# Nanobody substitutions against a DUF488 domain-containing protein

The target is a DUF488 domain-containing protein from Actinomycetes.

Target sequence: MKPHSLIGMGYEGVEDIASFLRRVQAYNVSTIVDVRLNPISRKRGFSKTALGNALADAGVAYVHARELGNPKWNRPGFAGPHDELVAARAMYEKAIDSADADARLDEIAATASDGIVALLCFEADEFRCHRYVLLDRLRSGRGMPAGIA

Starting nanobody, numbered sequentially along the chain: QVQLVESGGGLVQAGGSLRLSCAASGRTFSTLIMGWFRQAPGKEREFVAAIYPRGRTTYYADSVKGRFTISRDNAKNTVYLQMNSLKPEDTAVYYCAAMQDLLRAYDDPENYDYWGQGTQVTVSS

Computed backbone of the complex, before any changes:
Amino acid sequence: MKPHSLIGMGYEGVEDIASFLRRVQAYNVSTIVDVRLNPISRKRGFSKTALGNALADAGVAYVHARELGNPKWNRPGFAGPHDELVAARAMYEKAIDSADADARLDEIAATASDGIVALLCFEADEFRCHRYVLLDRLRSGRGMPAGIA
Amino acid sequence: QVQLVESGGGLVQAGGSLRLSCAASGRTFSTLIMGWFRQAPGKEREFVAAIYPRGRTTYYADSVKGRFTISRDNAKNTVYLQMNSLKPEDTAVYYCAAMQDLLRAYDDPENYDYWGQGTQVTVSS
């Protein structure tokens, strides 16, 4: 298996779905795992059904993992000062401390052995998105290599 | 949306080989986990093998490891099961199946969304 099997991707600042798909294909992503709690977007093409169909047409698998979502009340802390960011990450870690979330994480690791998996949420800055916590957890807890994206 | 049609079943002597094919029609074959299951008379449907979308990850039931090989050709929308060193215990109807949610258990038939009609494999002693 390739050492770069897991990356993160955000669509903040991406012009349209076609531009996003070009990036997905340029990084050879095989599977998008959508970690938004509610996969709804005002940006055209990025709500669950439209995004999933566009990815499927491009030969990219799409799965929504609601169990790995970040609650709405916890999102402002990710955009806040350092102390609020640390607290928001800690709260997110508690939110995913469950058997259901662990099962999804194990299945992400299994899928990543088949091809490159990208964890999808909105934020362009990965350090300001709950996907940062997921990437760290998969890399440290399941021995997954760091992605290049 | 995905239709699956198995072929290649038949009668074979113990120790022989068969290759099953499953042709998929419809969109998005290359994004699915594909699986083979089997059901012998009077028994529950059981997991045989699974293959992930890119073909790099495969799993096998213990009873068939080393004898069966699952593969896929995404250009032809086809999944295969090469069955070698066949035993009378392999006699069953073999089903091709497909699963959209890659983050579910590959060996649980309830997680598979699309199923073929089945093809009979009979292994005589």
């Amino acid at each position: 298996m390739k050492p770069h099997s897991l990356i993160g991707m955000g669509y903040e600042g991406v012009e349209d779905i076609a531009s996003f798909l070009r990036r997905v294909q340029a990084y050879n992503v095989s599977t998008i795992v959508d970690v938004r709690l509610n996969p709804i977007s005002r940006k055209r093409g990025f709500s669950k059904t439209a995004l999933g169909n566009a990815l499927a047409d491009a030969g990219v698998a799409y799965v929504h993992a609601r169990e790995l979502g970040n609650p709405k009340w916890n999102r402002p802390g990710f955009a806040g000062p350092h102390d609020e960011l640390v607290a928001a990450r800690a709260m997110y870690e508690k939110a995913i401390d469950s058997a259901d979330a662990d099962a999804r994480l194990d299945e992400i690791a299994a899928t990543a052995s088949d091809g490159i998996v990208a964890l999808l949420c909105f934020e362009a800055d990965e350090f300001r998105c709950h996907r940062y916590v997921l990437l760290d957890r998969l890399r440290s807890g399941r021995g997954m290599p760091a992605g290049i994206a | 949306q995905v239709q699956l049609v198995e072929s290649g079943g038949g009668l074979v002597q113990a120790g022989g080989s068969l290759r099953l094919s499953c042709a998929a029609s419809g969109r998005t074959f290359s994004t699915l986990i594909m699986g083979w299951f089997r059901q012998a008379p009077g028994k529950e449907r059981e997991f045989v093998a699974a293959i992930y979308p890119r073909g790099r990850t495969t799993y096998y039931a213990d009873s068939v490891k080393g004898r069966f090989t699952i593969s896929r050709d995404n250009a032809k929308n086809t999944v295969y099961l090469q069955m070698n060193s066949l035993k009378p215990e392999d006699t069953a109807v073999y089903y091709c199946a497909a699963m959209q949610d890659l983050l579910r258990a590959y060996d649980d038939p309830e997680n598979y969304d699309y199923w073929g009609q089945g093809t009979q494999v009979t292994v005589s002693s």

Every interface here is computer-generated, and every effect on binding is predicted rather than measured.

## The CDR loops and the target's strands and helices

Round 1 substitutes L to Y at position 103, and predicted binding is greatly reduced. In the parent sequence, this CDR3 leucine nestles among target V33, V63, R104, E107 and I108, where strands meet a helix. The variant cannot be placed reliably on the target. A rigid ring with a polar tip probably fits this largely nonpolar site poorly.

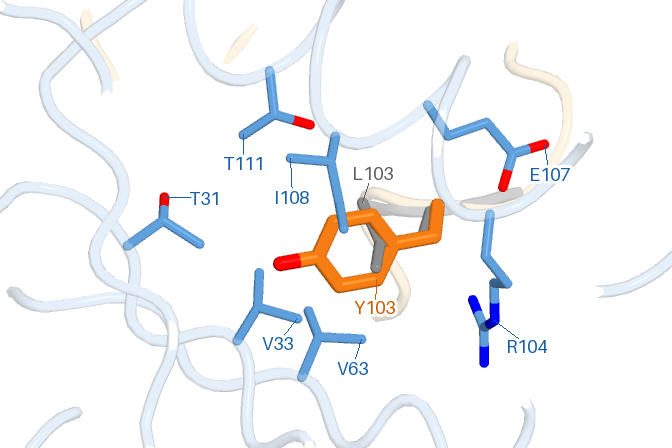
L to Y at position 103, overlaid on the parent pose, with the old side chain gray, the new one orange and target residues, including V33, V63 and I108, blue. In every panel, a dashed line is a polar contact in that particular model; the text goes by what most predictions agree on, which may be fewer bonds.

In round 2, scoring G to S at position 55 suggests much poorer binding. The CDR2 glycine hydrogen-bonds through its backbone to target D114, and with serine no dependable pose emerges. Glycine can adopt backbone angles that strain other residues, so the loop may need it to curl around D114.

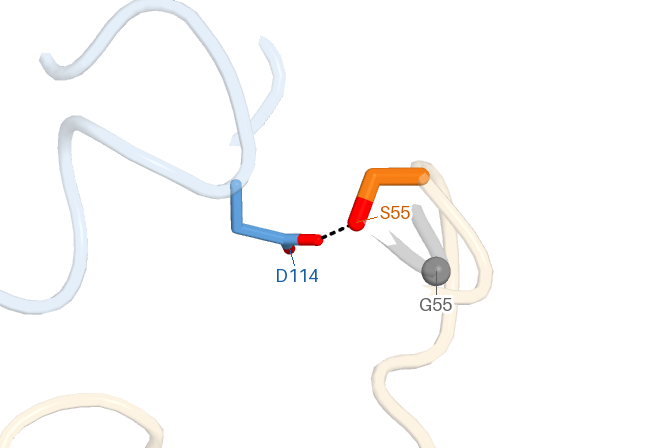
G to S at position 55, beside target D114.

Round 3 pairs T to S at position 31 with L to R at position 102, and the predicted hold is far looser. Binder T31 in CDR1 rests against target G59, V60 and A61, while binder L102 covers target A61 and V63. The variant has no convincing placement. Losing a methyl group or putting a charge on a nonpolar patch could each be responsible.

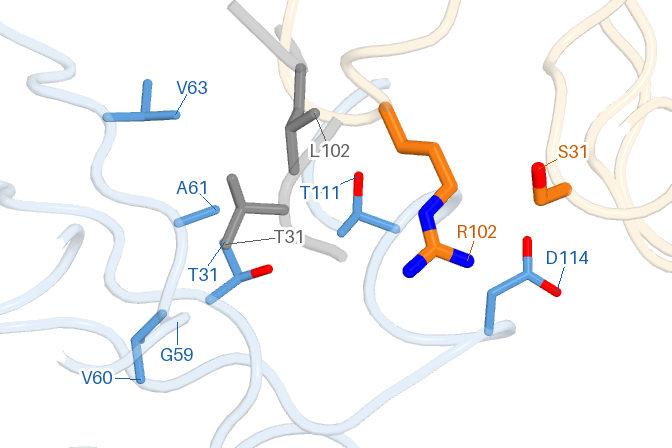
T to S at position 31 and L to R at position 102, with target G59, V60, A61 and V63.

The modeled complex in round 4 suggests that T to I at position 28, with Q to R at position 100, tightens binding. Binder T28 lies against target A56, which isoleucine only grazes, and position 100 makes marginal contact with target V63 before and after. These contacts do not explain the gain or assign it to either substitution. Both enter the parent sequence.

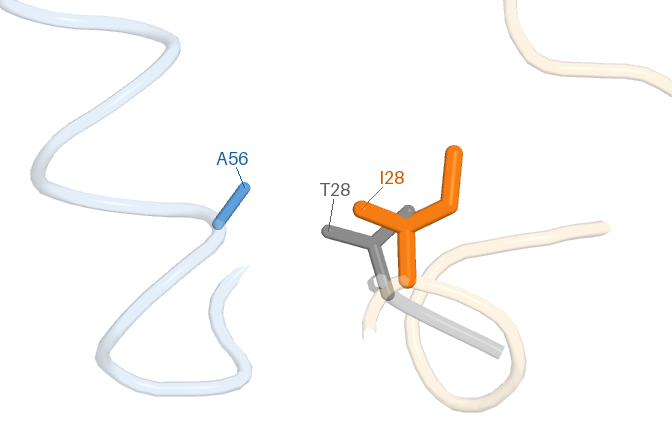
T to I at position 28, beside target A56.

## CDR2 near target D114, and the neighboring loops

In round 5, the variant with Y to L at position 52 and R to K at position 100 is predicted to bind far less strongly than the parent sequence. Binder Y52 leans on target T111 and D114, whereas binder R100 only brushes target V63. No reliable pose is found for the variant. Lysine preserves the charge, making the lost aromatic ring the likelier cause.

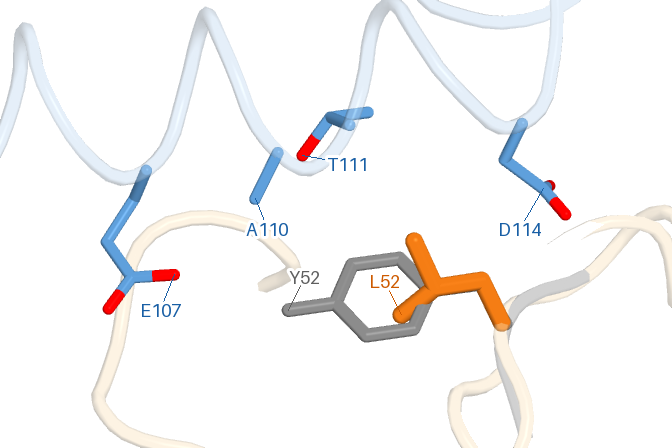
Y to L at position 52, overlaid on the parent pose, with target E107, A110, T111 and D114.

For round 6, R to Y at position 54 with R to K at position 104, predicted affinity is greatly diminished. Binder R54 contacts target S30 and D114, hydrogen-bonds to the backbone of target G59, and bonds to D114 through its own backbone. The variant docks differently, with Y54 against target D102 and D106 and its backbone bonded to D106. Binder position 104 goes from skimming target R104 and E107 to skimming S113. Binder R54 may therefore help set the nanobody's position, although its effect is not isolated.

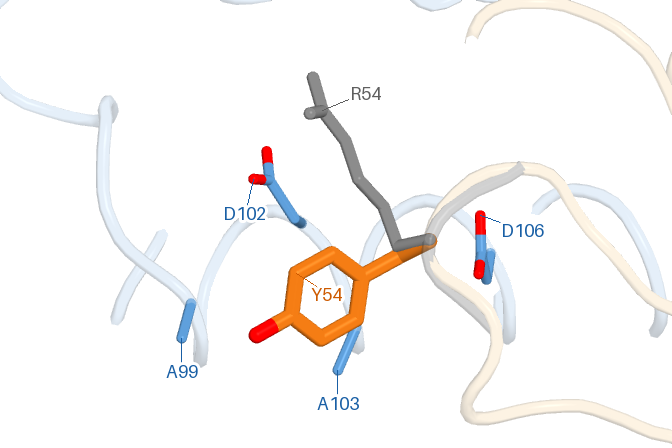
R to Y at position 54, with the parent binder overlaid on the new pose near target A99, D102, A103 and D106.

Following L to F at position 102 in round 7, predicted binding falls sharply. The leucine fits among target T31, A61, V63 and T111, but phenylalanine yields no trustworthy complex. Both are hydrophobic, so size and shape appear to matter here too.

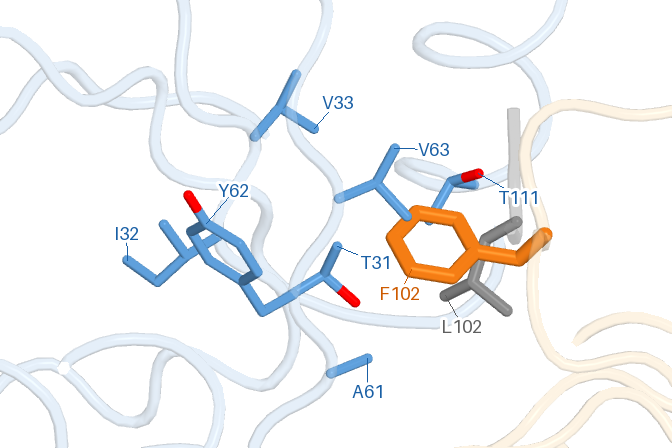
L to F at position 102, with target T31, A61, V63 and T111.

In round 8, scoring R to Y at position 27 with R to G at position 56 suggests much poorer binding. Binder R27 forms a salt bridge with target D57, and binder R56 lies against target D114, bonding to it through the backbone. The variant's position is unresolved. Tyrosine cannot supply the ion pair, and glycine may make CDR2 too flexible, so either could contribute.

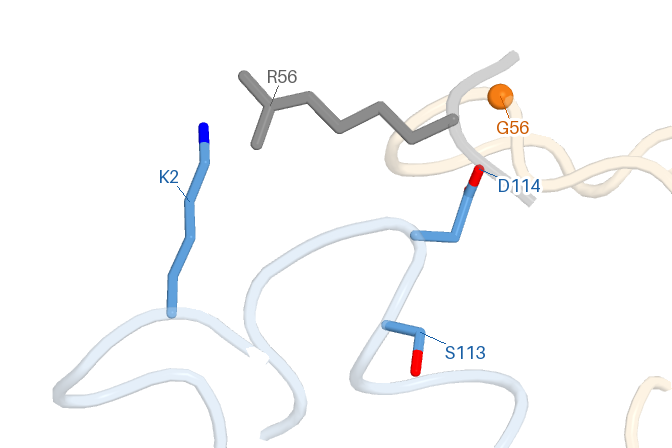
R to G at position 56, overlaid on the parent pose, with target K2, S113 and D114.

Round 9 combines Y to N at position 52 with R to N at position 104, and the computed hold is much looser. Binder Y52 presses against target T111 and D114, while binder R104 scarcely reaches target R104 and E107. The variant finds no clear seat. As in round 5, suspicion falls on the missing ring, though a second substitution again clouds the reading.

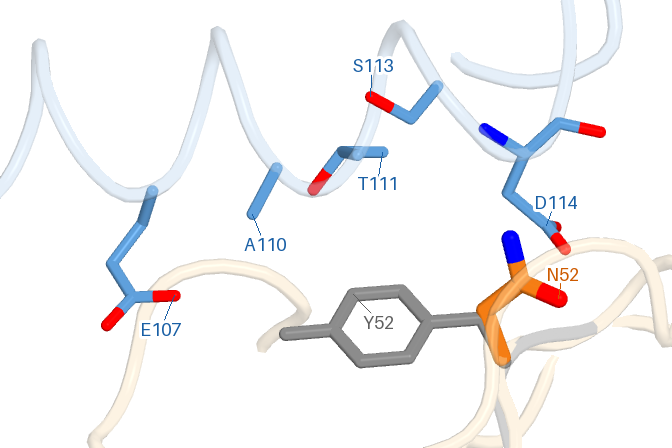
Y to N at position 52, overlaid on the parent pose, with target E107, A110, T111 and D114.

Modeling in round 10 suggests that Y to R at position 59 tightens binding. Both side chains at this CDR2 position make only glancing contact with target A110, but binder T57 gains a hydrogen bond to the A110 backbone. The benefit may be indirect, through better seating of the loop, and a positive charge may also suit the helix bearing target E107 and D114. R59 joins the parent sequence.

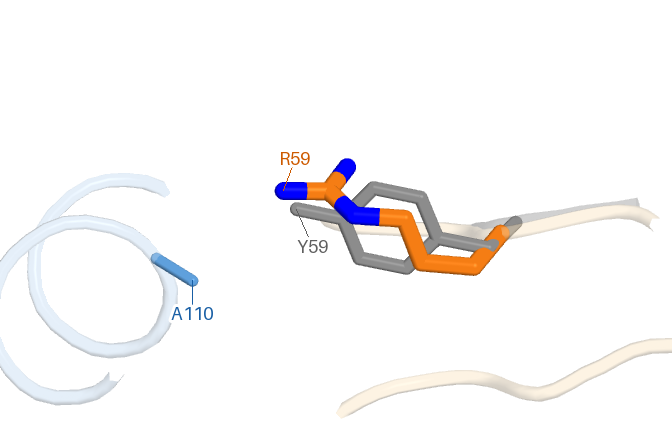
Y to R at position 59, beside target A110.

In round 11, the variant with Y to A at position 52 is expected to bind far less strongly than the parent sequence. The tyrosine now hydrogen-bonds to target E107 and spreads over target A110, T111 and D114. Alanine gives no credible pose. This lone substitution supports the inference from rounds 5 and 9 that smaller side chains cannot replace the ring and its hydroxyl.

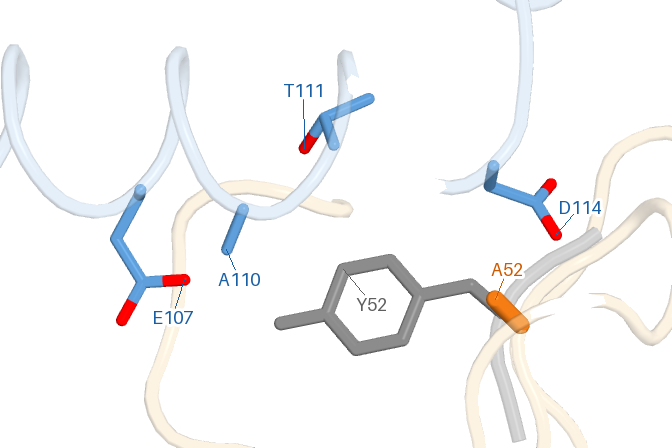
Y to A at position 52, with target E107, A110, T111 and D114.

## CDR3 and its surroundings on the target's strands

For round 12, L to F at position 103, predicted affinity is greatly diminished. Phenylalanine touches the same target residues as leucine (V33, V63, R104, E107 and I108) but loses the backbone hydrogen bond to target R104. Binder Y52 also loses its bond to target E107 and its contact with A110, and binder T57 no longer bonds to the target A110 backbone. Taken with round 1, this suggests that an aromatic ring is too bulky here and can disturb even the neighboring loop.

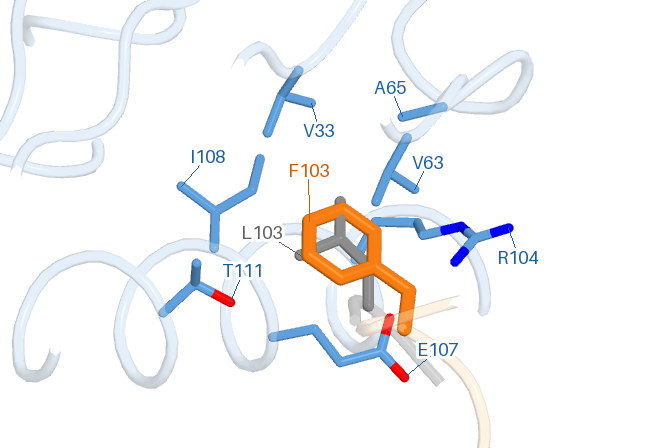
L to F at position 103, with target V33, V63, R104, E107 and I108.

Following T to M at position 31 and Y to S at position 106 in round 13, predicted binding is essentially unaltered. Methionine keeps the contacts with target G59, V60 and A61 and adds A56, while serine gives up a faint contact with target E107. Binder R59 gains a salt bridge to that glutamate, and binder L102 gains packing and a backbone hydrogen bond with target T111. However, L102 leaves target A61, and binder R54 stops resting on target S30. Gains and losses seem to cancel, and the parent sequence is kept.

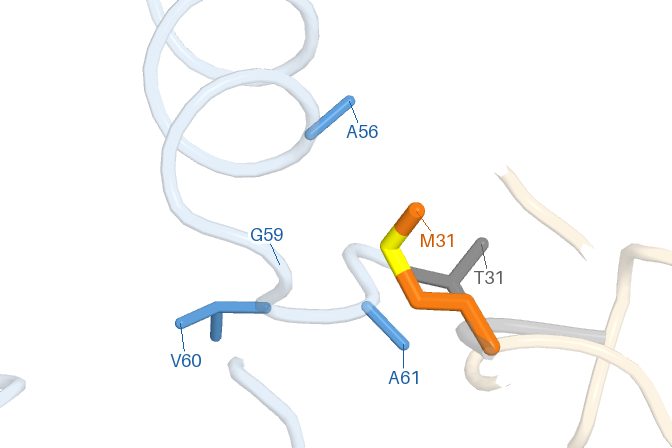
T to M at position 31, with target A56, G59, V60 and A61.

In round 14, scoring P to N at position 53 with L to N at position 102 suggests poorer binding. Binder N53 makes a backbone hydrogen bond to target D114, which proline hardly meets. Binder N102 trades leucine's packing against target T31, A61 and V63 for hydrogen bonds to target T31 and T111. Binder T57 swaps its bond to target A110 for one to S113, and binder D101 settles against target V63. The new bonds probably fail to repay the lost hydrophobic contact.

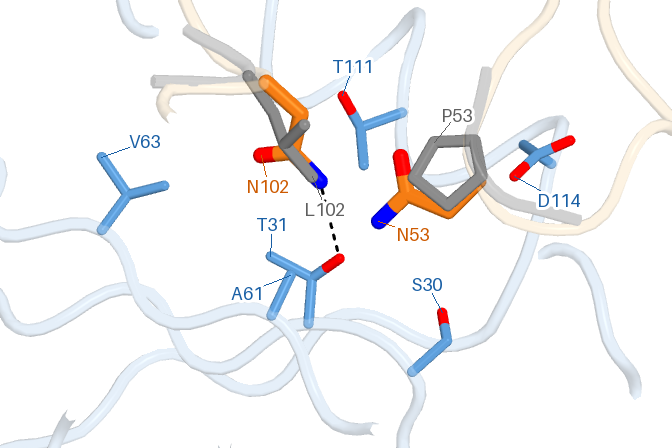
P to N at position 53 and L to N at position 102, with target T31, A61, V63, T111 and D114.

Round 15 substitutes D to M at position 101, and the predicted hold is far looser. The aspartate's salt bridge to target R104 gives way to methionine contacts with target A61 and T111. Binder T31 loses its contact with target V60, and binder L102 its contact with target A61. The like charges of binder R104 and target R104 move apart, but this apparently cannot offset the missing ion pair and disturbed packing.

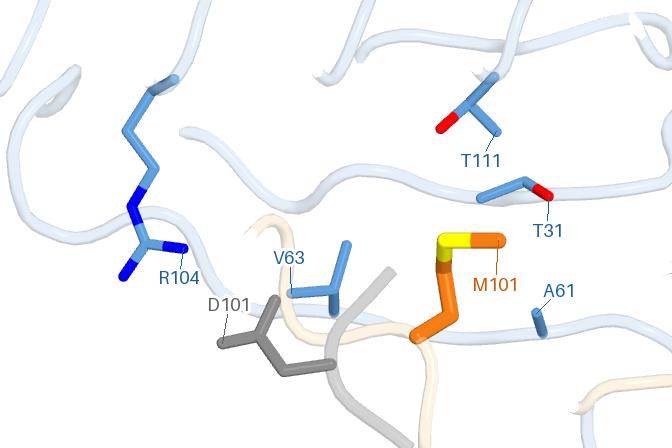
D to M at position 101, with target A61, V63, R104 and T111.

The modeled complex in round 16 suggests that R to T at position 100, with N to S at position 111, leaves binding about the same. Threonine grazes target Y62 as well as the V63 that arginine brushes, and binder position 111 has no persistent contact either way. The R104 residues of the two chains again separate without evident benefit. Arginine thus seems dispensable at position 100, though the parent sequence stays unchanged.

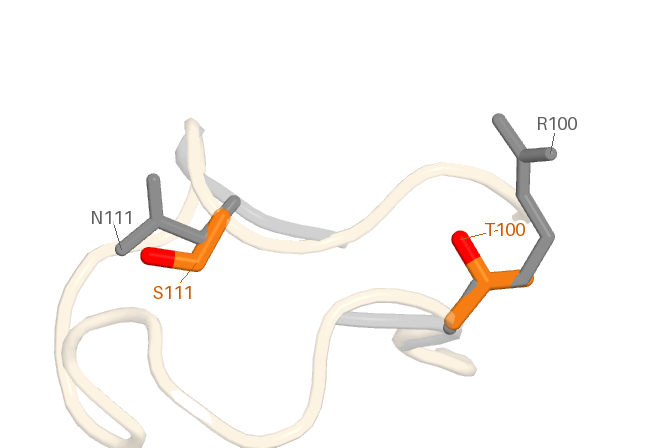
R to T at position 100 and N to S at position 111, with no target residue close enough to draw.

## The CDR2 turn and its flank

In round 17, the variant with G to I at position 55 and R to W at position 59 is predicted to bind far less strongly than the parent sequence. Binder G55 bonds through its backbone to target D114, and binder R59 just reaches target A110. The variant has no well-defined pose. Given round 2, losing glycine may be enough to explain this, although the bulky tryptophan could contribute.

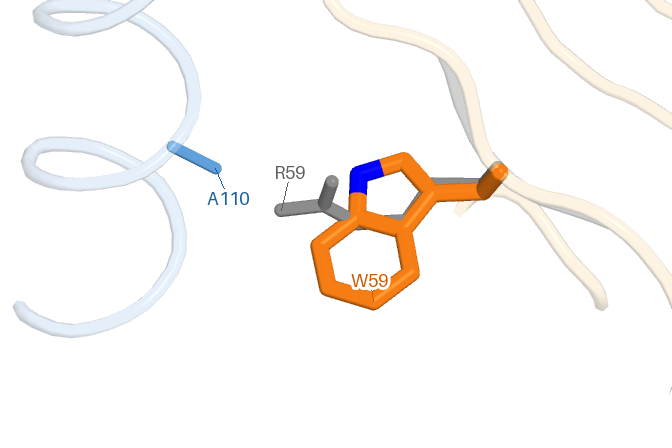
R to W at position 59, overlaid on the parent pose, beside target A110.

For round 18, P to I at position 53, predicted affinity is retained. Proline only skims target D114, whereas isoleucine forms a backbone hydrogen bond to it and rests against target S30. The added contacts bring no clear gain, so the parent sequence stands. This tolerance hints that position 102 is the costlier change in round 14.

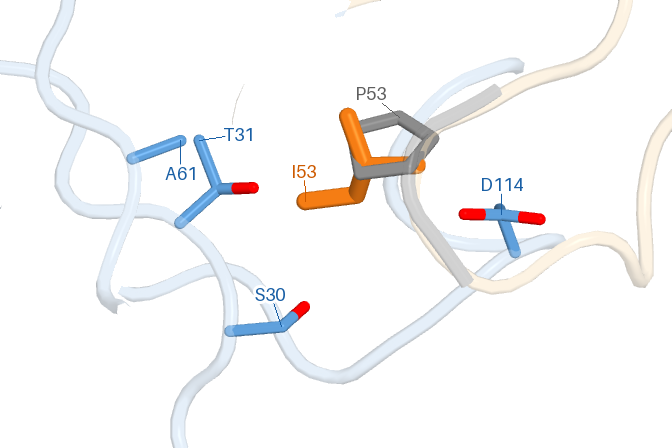
P to I at position 53, with target S30, T31, A61 and D114.

## The whole interface

The best design comes from round 10 and carries T to I at position 28, Y to R at position 59 and Q to R at position 100. It is predicted to bind far better than the starting nanobody, and its interface is modeled with confidence.

Final sequence: QVQLVESGGGLVQAGGSLRLSCAASGRIFSTLIMGWFRQAPGKEREFVAAIYPRGRTTRYADSVKGRFTISRDNAKNTVYLQMNSLKPEDTAVYYCAAMRDLLRAYDDPENYDYWGQGTQVTVSS

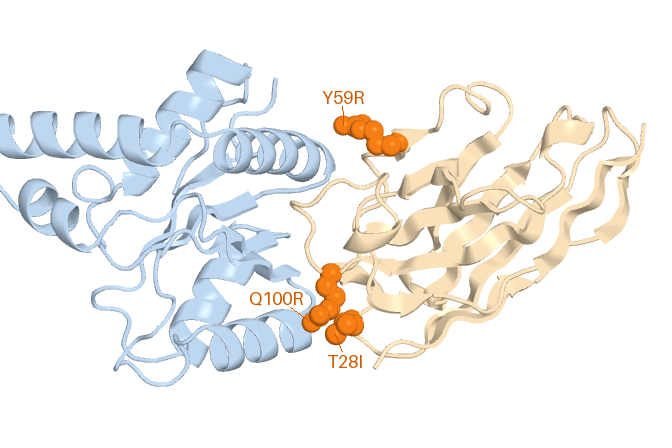
The final complex, with the target pale blue, the binder pale orange and side chains that differ from the start as orange spheres.

The predictions favor a binder with leucines at positions 102 and 103, covering the nonpolar surface around target V33, A61, V63 and I108. Beside them, an aspartate at position 101 pairs with target R104. In CDR2 they favor tyrosine at 52 against the target helix, and glycine at 55 within the stretch from R54 to T57 whose backbone bonds to target D114. Arginine is preferred over tyrosine at 59. Binder R27, which pairs with target D57, also looks worth keeping, as do binder R54 and R56, though that evidence comes from paired substitutions.

The predictions disfavor aromatic rings at binder positions 102 and 103, smaller residues at 52, replacing glycine at 55 and losing the acid at 101. Polar or charged residues at 102 are probably unsuitable too. Positions 31, 53, 100, 106 and 111 tolerate at least some change. The computed gains come from substitutions at the rim of the interface that leave its closely fitted center intact.